# Mutating an antibody Fv against a bacterial DUF2283 domain-containing protein

The target, a DUF2283 domain-containing protein (residues unprefixed): MKLNYYKDTDSLYIDLSSKPSADTREISEGIALDYDADGNIAGIDIDNASRKIDLREIILSKIPAEFETLTA

The starting Fv (heavy chain H:, light chain L:, each numbered sequentially): VH: QVQLKESGPGLVAPSQSLSITCTVSGFSLTIKRINWVRQPPGKGLEWLGMITSAGKTAYNSALKSRLSISKDNSKSQVFLKMNSLHTDDTARYYCARTEGIFLAYWGQGTTLTVSS VL: DIQMTQSPASLSASVGETVTITCRASGNIIDNLAWYQQKQGKSPQLLVYYASNLADGVPSRFSGSGSGTQYSLKINSLQPEDFGSYYCQHTYSAHQTFGGGTKLEIK

A model of the two together, with the target as the first chain:
């Protein structure tokens, strides 16, 4: 899972799959889901992200993923 | 089928303004981001800026004072405007759509010549 | 802004050879890197995204690698249709800089 936040546009892309996107659906204004060819979610595109979600804190609990921490 | 097509004036005098239109089909501008990229003759690619589905913009910092990107979702059109043209602005201008955060779909480009 | 230094600027090679093009970022871009191919007189085409994933329809003789600040595009068994220009681009921040390009010519 990769999160890419662009401050200048206040946009967030959440990449959920290594598979390419084949279809995109708007769920609500400024929120779109990308689907792969098998119909699985490949990504989430969120515009005006700081007004829709709280980006000041991310808490990961019991995630089986490898972690890499980068300091500001 | 996803398609993008640029149209513009072709030839413009120095100090005037440029307006290029990107017409898209096969997708809605409410769900995808559009980027502008230019290429001077015989030179490399230069990113100019982008517009999000919500209409937010970001610009190449070196050109920001002269650039404006806007869109009309109902007409499936994205507009690039550039003021105070110089001969150095002579280039092929592309619009491109992301897939995820990468430029997967490109228009054919339109050539702008800035000459007196 | 992150600067992208691409090398070599030009490269001559024969059909069947293996070539490598490199791109260095001025800061860690965490695999937020794409490679594009541009054939003479055509629009750029996405080859590689997230440093190592091939775009749809790209032949397996292309491969991307690297991490952090250093990335490479490798073309195994070069074909006549592979010559043209190649560009890297970072997507780490809003100003999404391209590398200077590599012109690949047939020897």
């Amino acid at each position: 899972m990769k999160l890419n936040y662009y401050k200048d546009t206040d946009s967030l892309y959440i990449d959920l799959s290594s598979k390419p996107s084949a279809d995109t659906r708007e769920i609500s204004e400024g929120i779109a889901l990308d689907y792969d060819a098998d119909g699985n979610i490949a990504g989430i595109d969120i515009d005006n992200a700081s007004r829709k979600i709280d980006l000041r804190e991310i808490i990961l609990s019991k995630i089986p993923a490898e972690f890499e921490t980068l300091t500001a | 089928q996803v398609q993008l097509k640029e149209s513009g004036p072709g030839l413009v005098a120095p100090s005037q303004s440029l307006s290029i239109t990107c017409t898209v089909s096969g997708f809605s501008l409410t769900i995808k981001r559009i980027n502008w990229v230019r290429q001077p003759p015989g030179k490399g690619l230069e990113w100019l800026g982008m517009i999000t589905s919500a209409g937010k913009t970001a610009y190449n910092s070196a050109l920001k004072s002269r650039l404006s990107i806007s869109k009309d979702n109902s007409k499936s059109q994205v507009f690039l405007k550039m003021n105070s043209l110089h001969t150095d602005d002579t280039a092929r201008y592309y619009c491109a759509r992301t897939e995820g955060i990468f430029l997967a779909y490109w228009g054919q480009g339109t050539t702008l010549t800035v000459s007196s | 802004d992150i600067q992208m230094t691409q090398s070599p600027a030009s490269l001559s090679a024969s059909v069947g050879e293996t070539v490598t093009i490199t791109c260095r970022a001025s800061g860690n871009i965490i695999d937020n890197l794409a490679w594009y191919q541009q054939k003479q007189g055509k629009s750029p085409q996405l080859l590689v995204y997230y440093a190592s994933n091939l775009a749809d329809g790209v032949p397996s003789r292309f491969s991307g690698s690297g991490s952090g600040t250093q990335y490479s595009l490798k073309i195994n068994s070069l074909q006549p249709e592979d010559f043209g220009s190649y560009y890297c681009q970072h997507t780490y921040s809003a100003h999404q800089t391209f590398g200077g390009g590599t012109k690949l010519e047939i020897k």

All structures and binding effects here are computational predictions, with no experimental measurements behind them.

1. What does H:Lys56Ser in CDR-H2 do? It is predicted to strengthen binding and enters the working design. Serine keeps the contact with Thr9 but gives up lysine's hydrogen bond to Asn48, and H:Ser53 loses one to Asp47. These losses do not explain the gain.

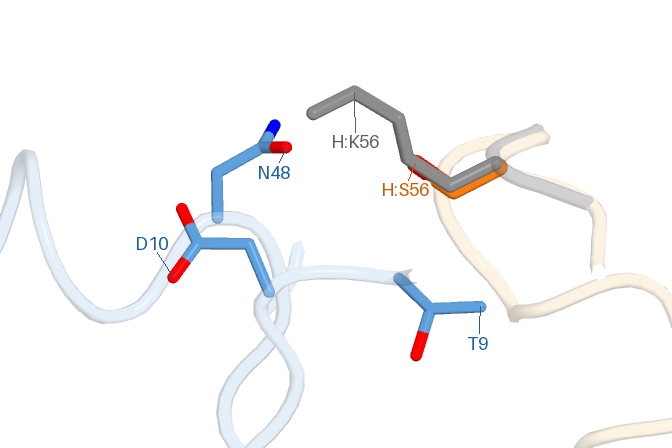
H:Lys56Ser near Thr9, Asp10 and Asn48, with the old side chain gray, the new one orange and target residues blue. Each close-up shows one of several predicted models, with close polar atoms joined by dashes; some don't hold up in repeat predictions, and the text doesn't count them.

2. How does H:Ser53Leu, in the same loop, fare? The modelled interface improves, and leucine is kept. Serine made a backbone hydrogen bond to Asp47, whereas leucine lies against Gly30 and Asp45, and H:Thr52 now touches and hydrogen-bonds to Asp47. The larger side chain probably fills space left open by the target's glycine.

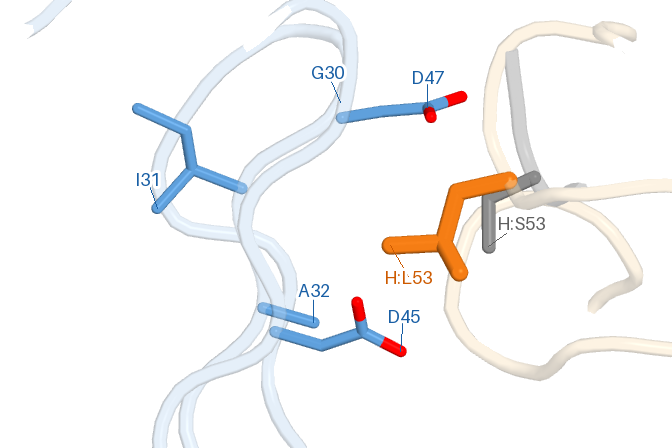
H:Ser53Leu beside Gly30, Asp45 and Asp47.

3. What follows from combining H:Ile31Phe, H:Thr57Gln, H:Glu99Gln and L:Tyr92Phe? This mutant is predicted to bind worse and is dropped. In CDR-H1, H:Phe31 still meets Thr24 and Glu26 but loses Ala32. In CDR-H3, H:Gln99 removes a negative charge near Asp34 but also the hydrogen bond to Ser21. The other two positions remain marginal. Either loss could matter, though neither is isolated.

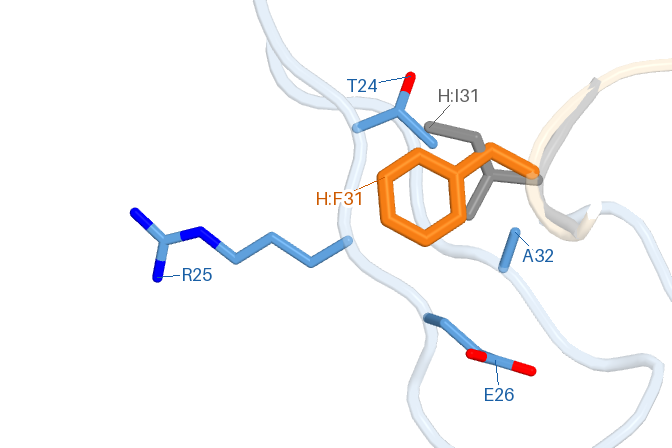
H:Ile31Phe with Thr24, Glu26 and Ala32.

4. Does L:Tyr50Asn in CDR-L2 change binding? It is predicted to be neutral, so tyrosine stays. The ring rests against Lys2 and Asp15 and hydrogen-bonds to Asn4 and Asp15. Asparagine bonds to Lys2 and Asp15, while L:Ile30 and L:Asn32 gain bonds to Lys2. New polar contacts may offset the lost packing.

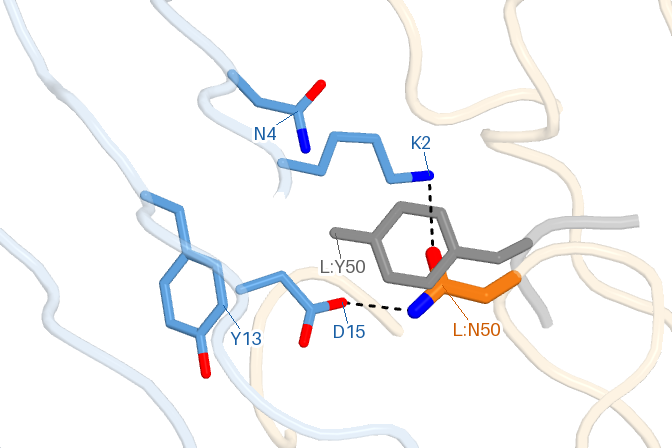
L:Tyr50Asn among Lys2, Asn4, Tyr13 and Asp15.

5. What is the effect of H:Thr30Leu in CDR-H1? Predicted affinity is about the same, and threonine remains. A hydrogen bond to Glu26 gives way to packing against that residue, apparently an even trade.

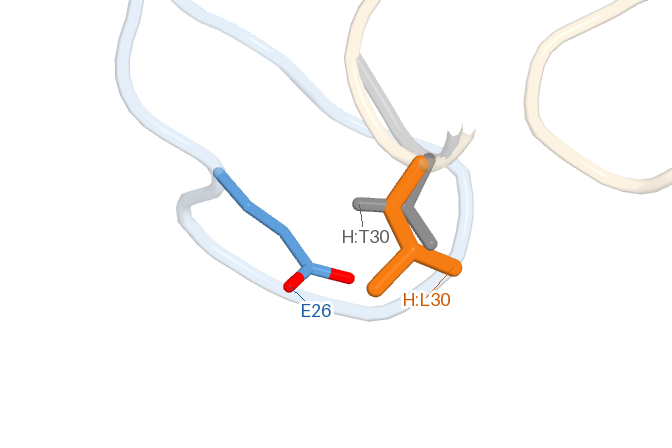
H:Thr30Leu next to Glu26.

6. What happens with L:Ala94His in CDR-L3? The modelled interface is no better or worse, so alanine is retained. Alanine sits against Asp8, which histidine only grazes, suggesting that this contact contributes little.

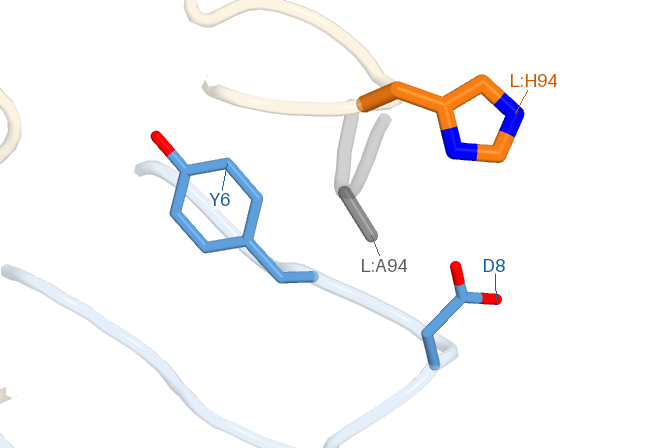
L:Ala94His near Tyr6 and Asp8.

7. How does the neighbouring L:Ser93Met compare? It is expected to leave affinity much as it is and is not adopted. Both residues merely brush Tyr6, so methionine's extra hydrophobic length finds nothing new to cover.

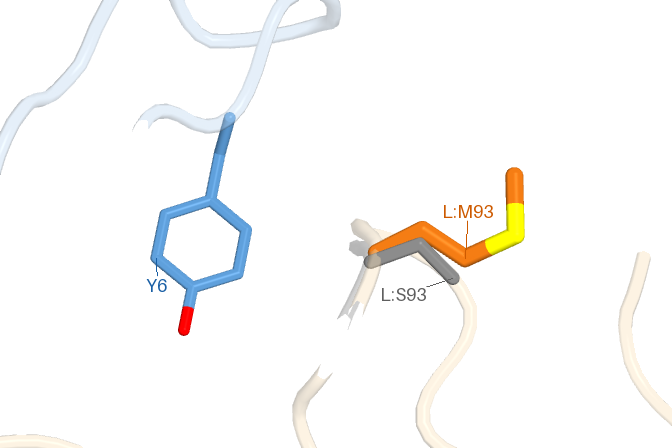
L:Ser93Met beside Tyr6.

8. What does H:Thr30Ile do? It is predicted to be neutral and is set aside. Isoleucine keeps threonine's branched shape but, like leucine, exchanges the Glu26 hydrogen bond for packing. Either way of meeting Glu26 seems adequate.

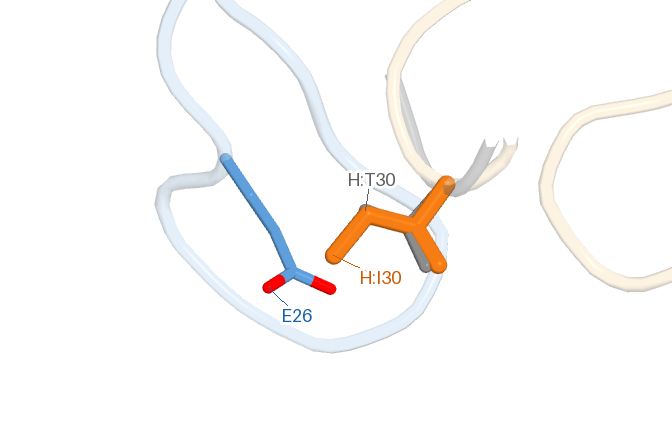
H:Thr30Ile next to Glu26.

9. What comes of L:Ala94Arg? Predicted binding hardly moves, and the working design stands. Beyond alanine's contact with Asp8, arginine lies along Tyr6 and Thr9 and hydrogen-bonds to Thr9 and Ser11. The cost of ordering and desolvating a long, charged side chain may cancel these additions.

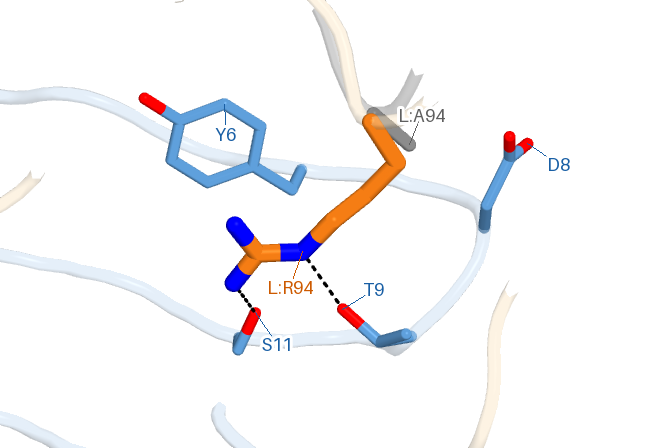
L:Ala94Arg with Tyr6, Asp8, Thr9 and Ser11.

10. How does the interface respond to L:Asn32Ala in CDR-L1? The mutant is predicted to bind about equally well and is not carried forward. Alanine loses the hydrogen bond to Asn4 and makes no lasting target contact. That bond may be worth little more than the bonds both amides can make with water.

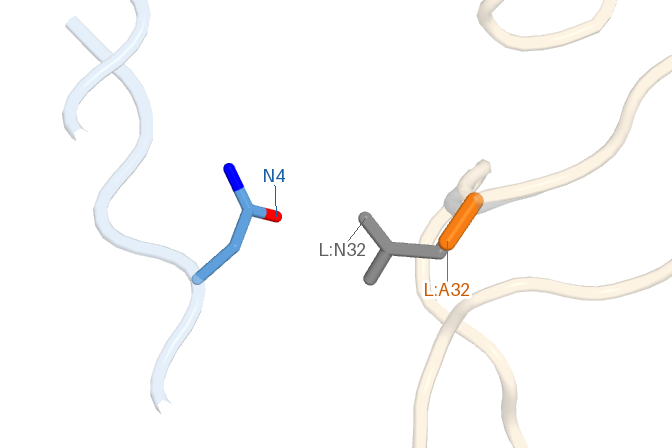
L:Asn32Ala near Asn4.

11. What about H:Lys32Phe in CDR-H1? It is expected to reduce affinity sharply and is rejected. Lysine touches Thr24, hydrogen-bonds to it and forms a salt bridge with Asp34. Phenylalanine keeps only the packing, and the bond from H:Thr30 to Glu26 also disappears. A nonpolar ring cannot pair with a carboxylate, so leaving Asp34 without its partner is the likely cause.

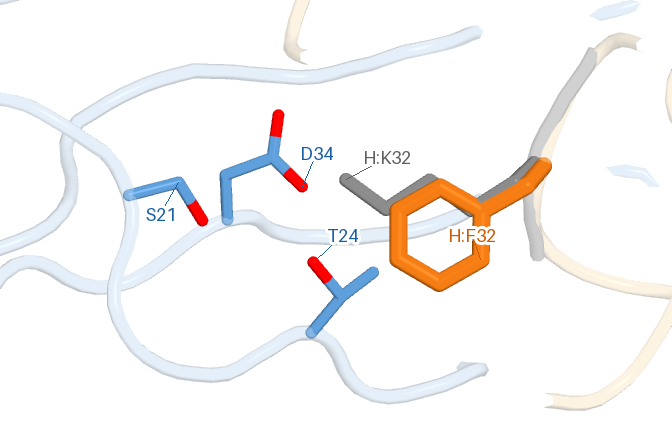
H:Lys32Phe with Ser21, Thr24 and Asp34.

12. What does the charge reversal H:Glu99Lys do in CDR-H3? It is predicted to weaken binding, so glutamate stays. Lysine relieves the like-charge pairing with Asp34 and contacts Pro20 and Ser21, but forfeits the Ser21 hydrogen bond. Glutamine also lost that bond in mutant 3, which suggests it may outweigh the repulsion.

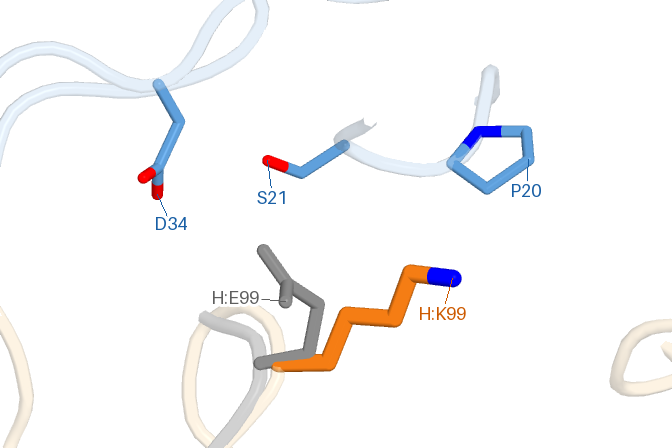
H:Glu99Lys near Pro20, Ser21 and Asp34.

13. How do H:Leu103Ala, L:Asn53Arg, L:Thr91Val and L:Ser93Thr fare together? The set is predicted to be beneficial, and all four join the working design. In CDR-L2, where asparagine had no persistent contact, L:Arg53 forms a salt bridge with Asp15, bonds to the Ser17 backbone and leans on Ser18. Meanwhile, L:Tyr49 and L:Tyr50 lose their hydrogen bonds to Ser18 and Asp15, respectively. H:Ala103 stays off the target, L:Val91 preserves a backbone bond to Tyr6, and L:Thr93 only skims that ring. Arginine is the most plausible contributor, but it is not tested alone.

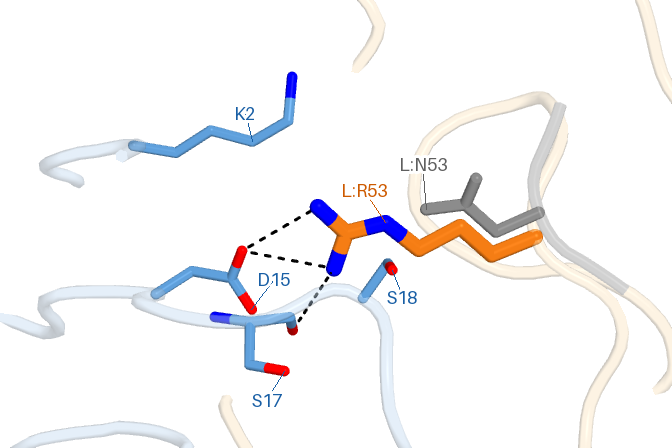
L:Asn53Arg among Lys2, Asp15, Ser17 and Ser18.

14. What results from H:Thr52Tyr, H:Leu53Phe, H:Ala54Leu and L:Tyr50Phe? The modelled interface deteriorates, and none is kept. The bulkier CDR-H2 residues reach further, to Ser11, Glu29, Ala32 and Asn48. However, the hydrogen bonds from H:Thr52 to Asp47 and from L:Tyr50 to Asn4 vanish. Hydrophobic bulk may be a poor replacement for them on so polar a surface, though no single mutation can be blamed.

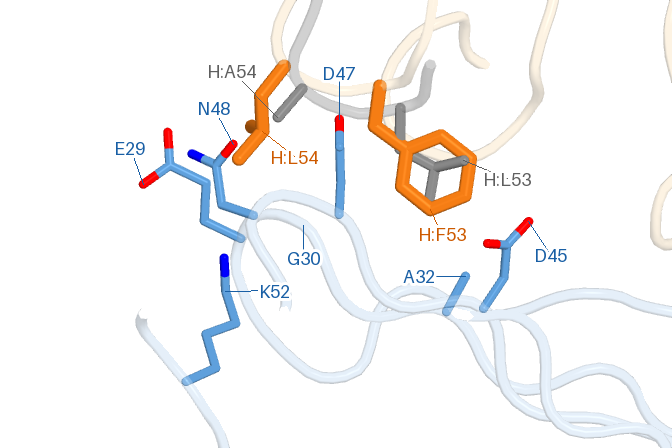
H:Leu53Phe and H:Ala54Leu with Glu29, Gly30, Ala32, Asp45, Asp47 and Asn48.

15. Does H:Thr57Lys in CDR-H2 make a difference? It is predicted to be neutral, and threonine is retained. Like threonine, lysine scarcely reaches Asp8 and Thr9, and it forms no salt bridge. H:Ser56 gains a hydrogen bond to the Thr9 backbone without evident benefit.

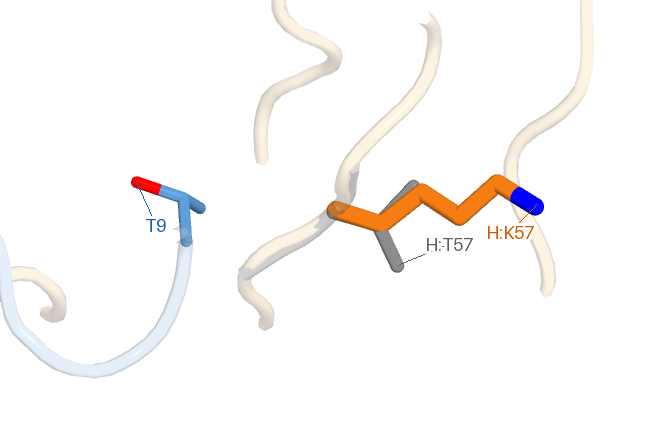
H:Thr57Lys near Thr9.

16. How does H:Ala54Glu in CDR-H2 fare? It is expected to enhance affinity and is adopted. Glutamate retains alanine's packing and backbone bond with Asp47, then adds contact with Glu29 and Gly30, a hydrogen bond to Asn48 and a salt bridge with Lys52. These gains appear to outweigh repulsion from Glu29 and Asp47. Leucine covered similar ground in mutant 14 but could make neither new polar interaction.

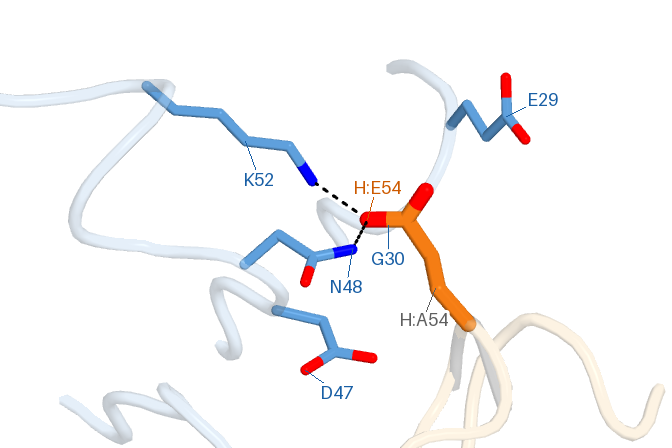
H:Ala54Glu among Glu29, Gly30, Asp47, Asn48 and Lys52.

17. What does H:Ile34Val in CDR-H1 do? Predicted binding is essentially unchanged, and isoleucine stays. Neither residue has a sustained contact with the target, so the slightly shorter side chain probably leaves the binding surface undisturbed.

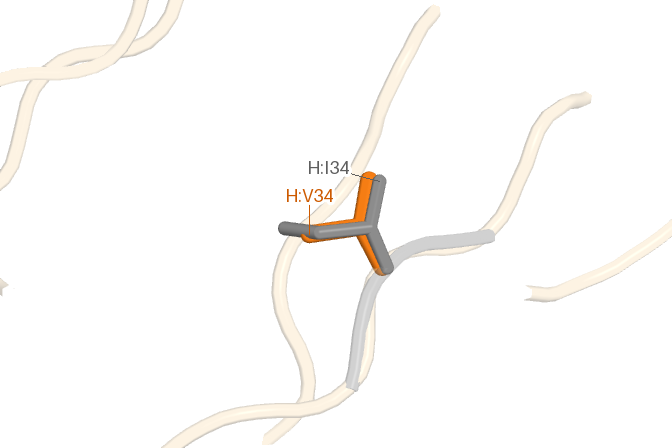
H:Ile34Val, with no target residue close enough to draw.

The best design overall is mutant 16: VH: QVQLKESGPGLVAPSQSLSITCTVSGFSLTIKRINWVRQPPGKGLEWLGMITLEGSTAYNSALKSRLSISKDNSKSQVFLKMNSLHTDDTARYYCARTEGIFAAYWGQGTTLTVSS VL: DIQMTQSPASLSASVGETVTITCRASGNIIDNLAWYQQKQGKSPQLLVYYASRLADGVPSRFSGSGSGTQYSLKINSLQPEDFGSYYCQHVYTAHQTFGGGTKLEIK

It carries H:Ser53Leu, H:Ala54Glu, H:Lys56Ser, H:Leu103Ala, L:Asn53Arg, L:Thr91Val and L:Ser93Thr. It is predicted to bind far better than the starting Fv, and its interface is modelled with confidence.

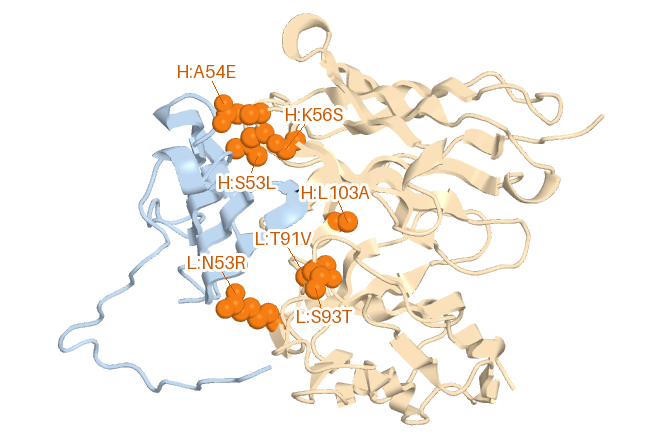
The whole final complex, with the target pale blue, the binder pale orange and side chains that differ from the start as orange spheres.

Against this target, the predictions favor charged side chains that reach specific partners. H:Lys32 pairs with Asp34, and replacing it with phenylalanine causes the largest predicted loss. H:Glu54 pairs with Lys52, L:Arg53 (introduced only in combination) with Asp15, and H:Arg33 (never varied) with Asp45. In CDR-H2, they also favor an aliphatic H:Leu53 over Gly30 and a small H:Ser56 beside Thr9. The hydrogen bonds from H:Glu99 to Ser21 and H:Thr52 to Asp47 look worth preserving, while H:Ile31 and H:Ile101 supply nonpolar contact around Thr24 and Tyr13, respectively.

Positions H:30, H:34, H:57, L:32, L:50, L:93 and L:94 tolerate the single mutations tried, without predicted gain. The predictions argue against trading the polar groups at H:32 and probably H:52 for aromatic bulk, and against removing H:Glu99 merely because another acid is nearby. Added contacts alone do not ensure a better modelled interface.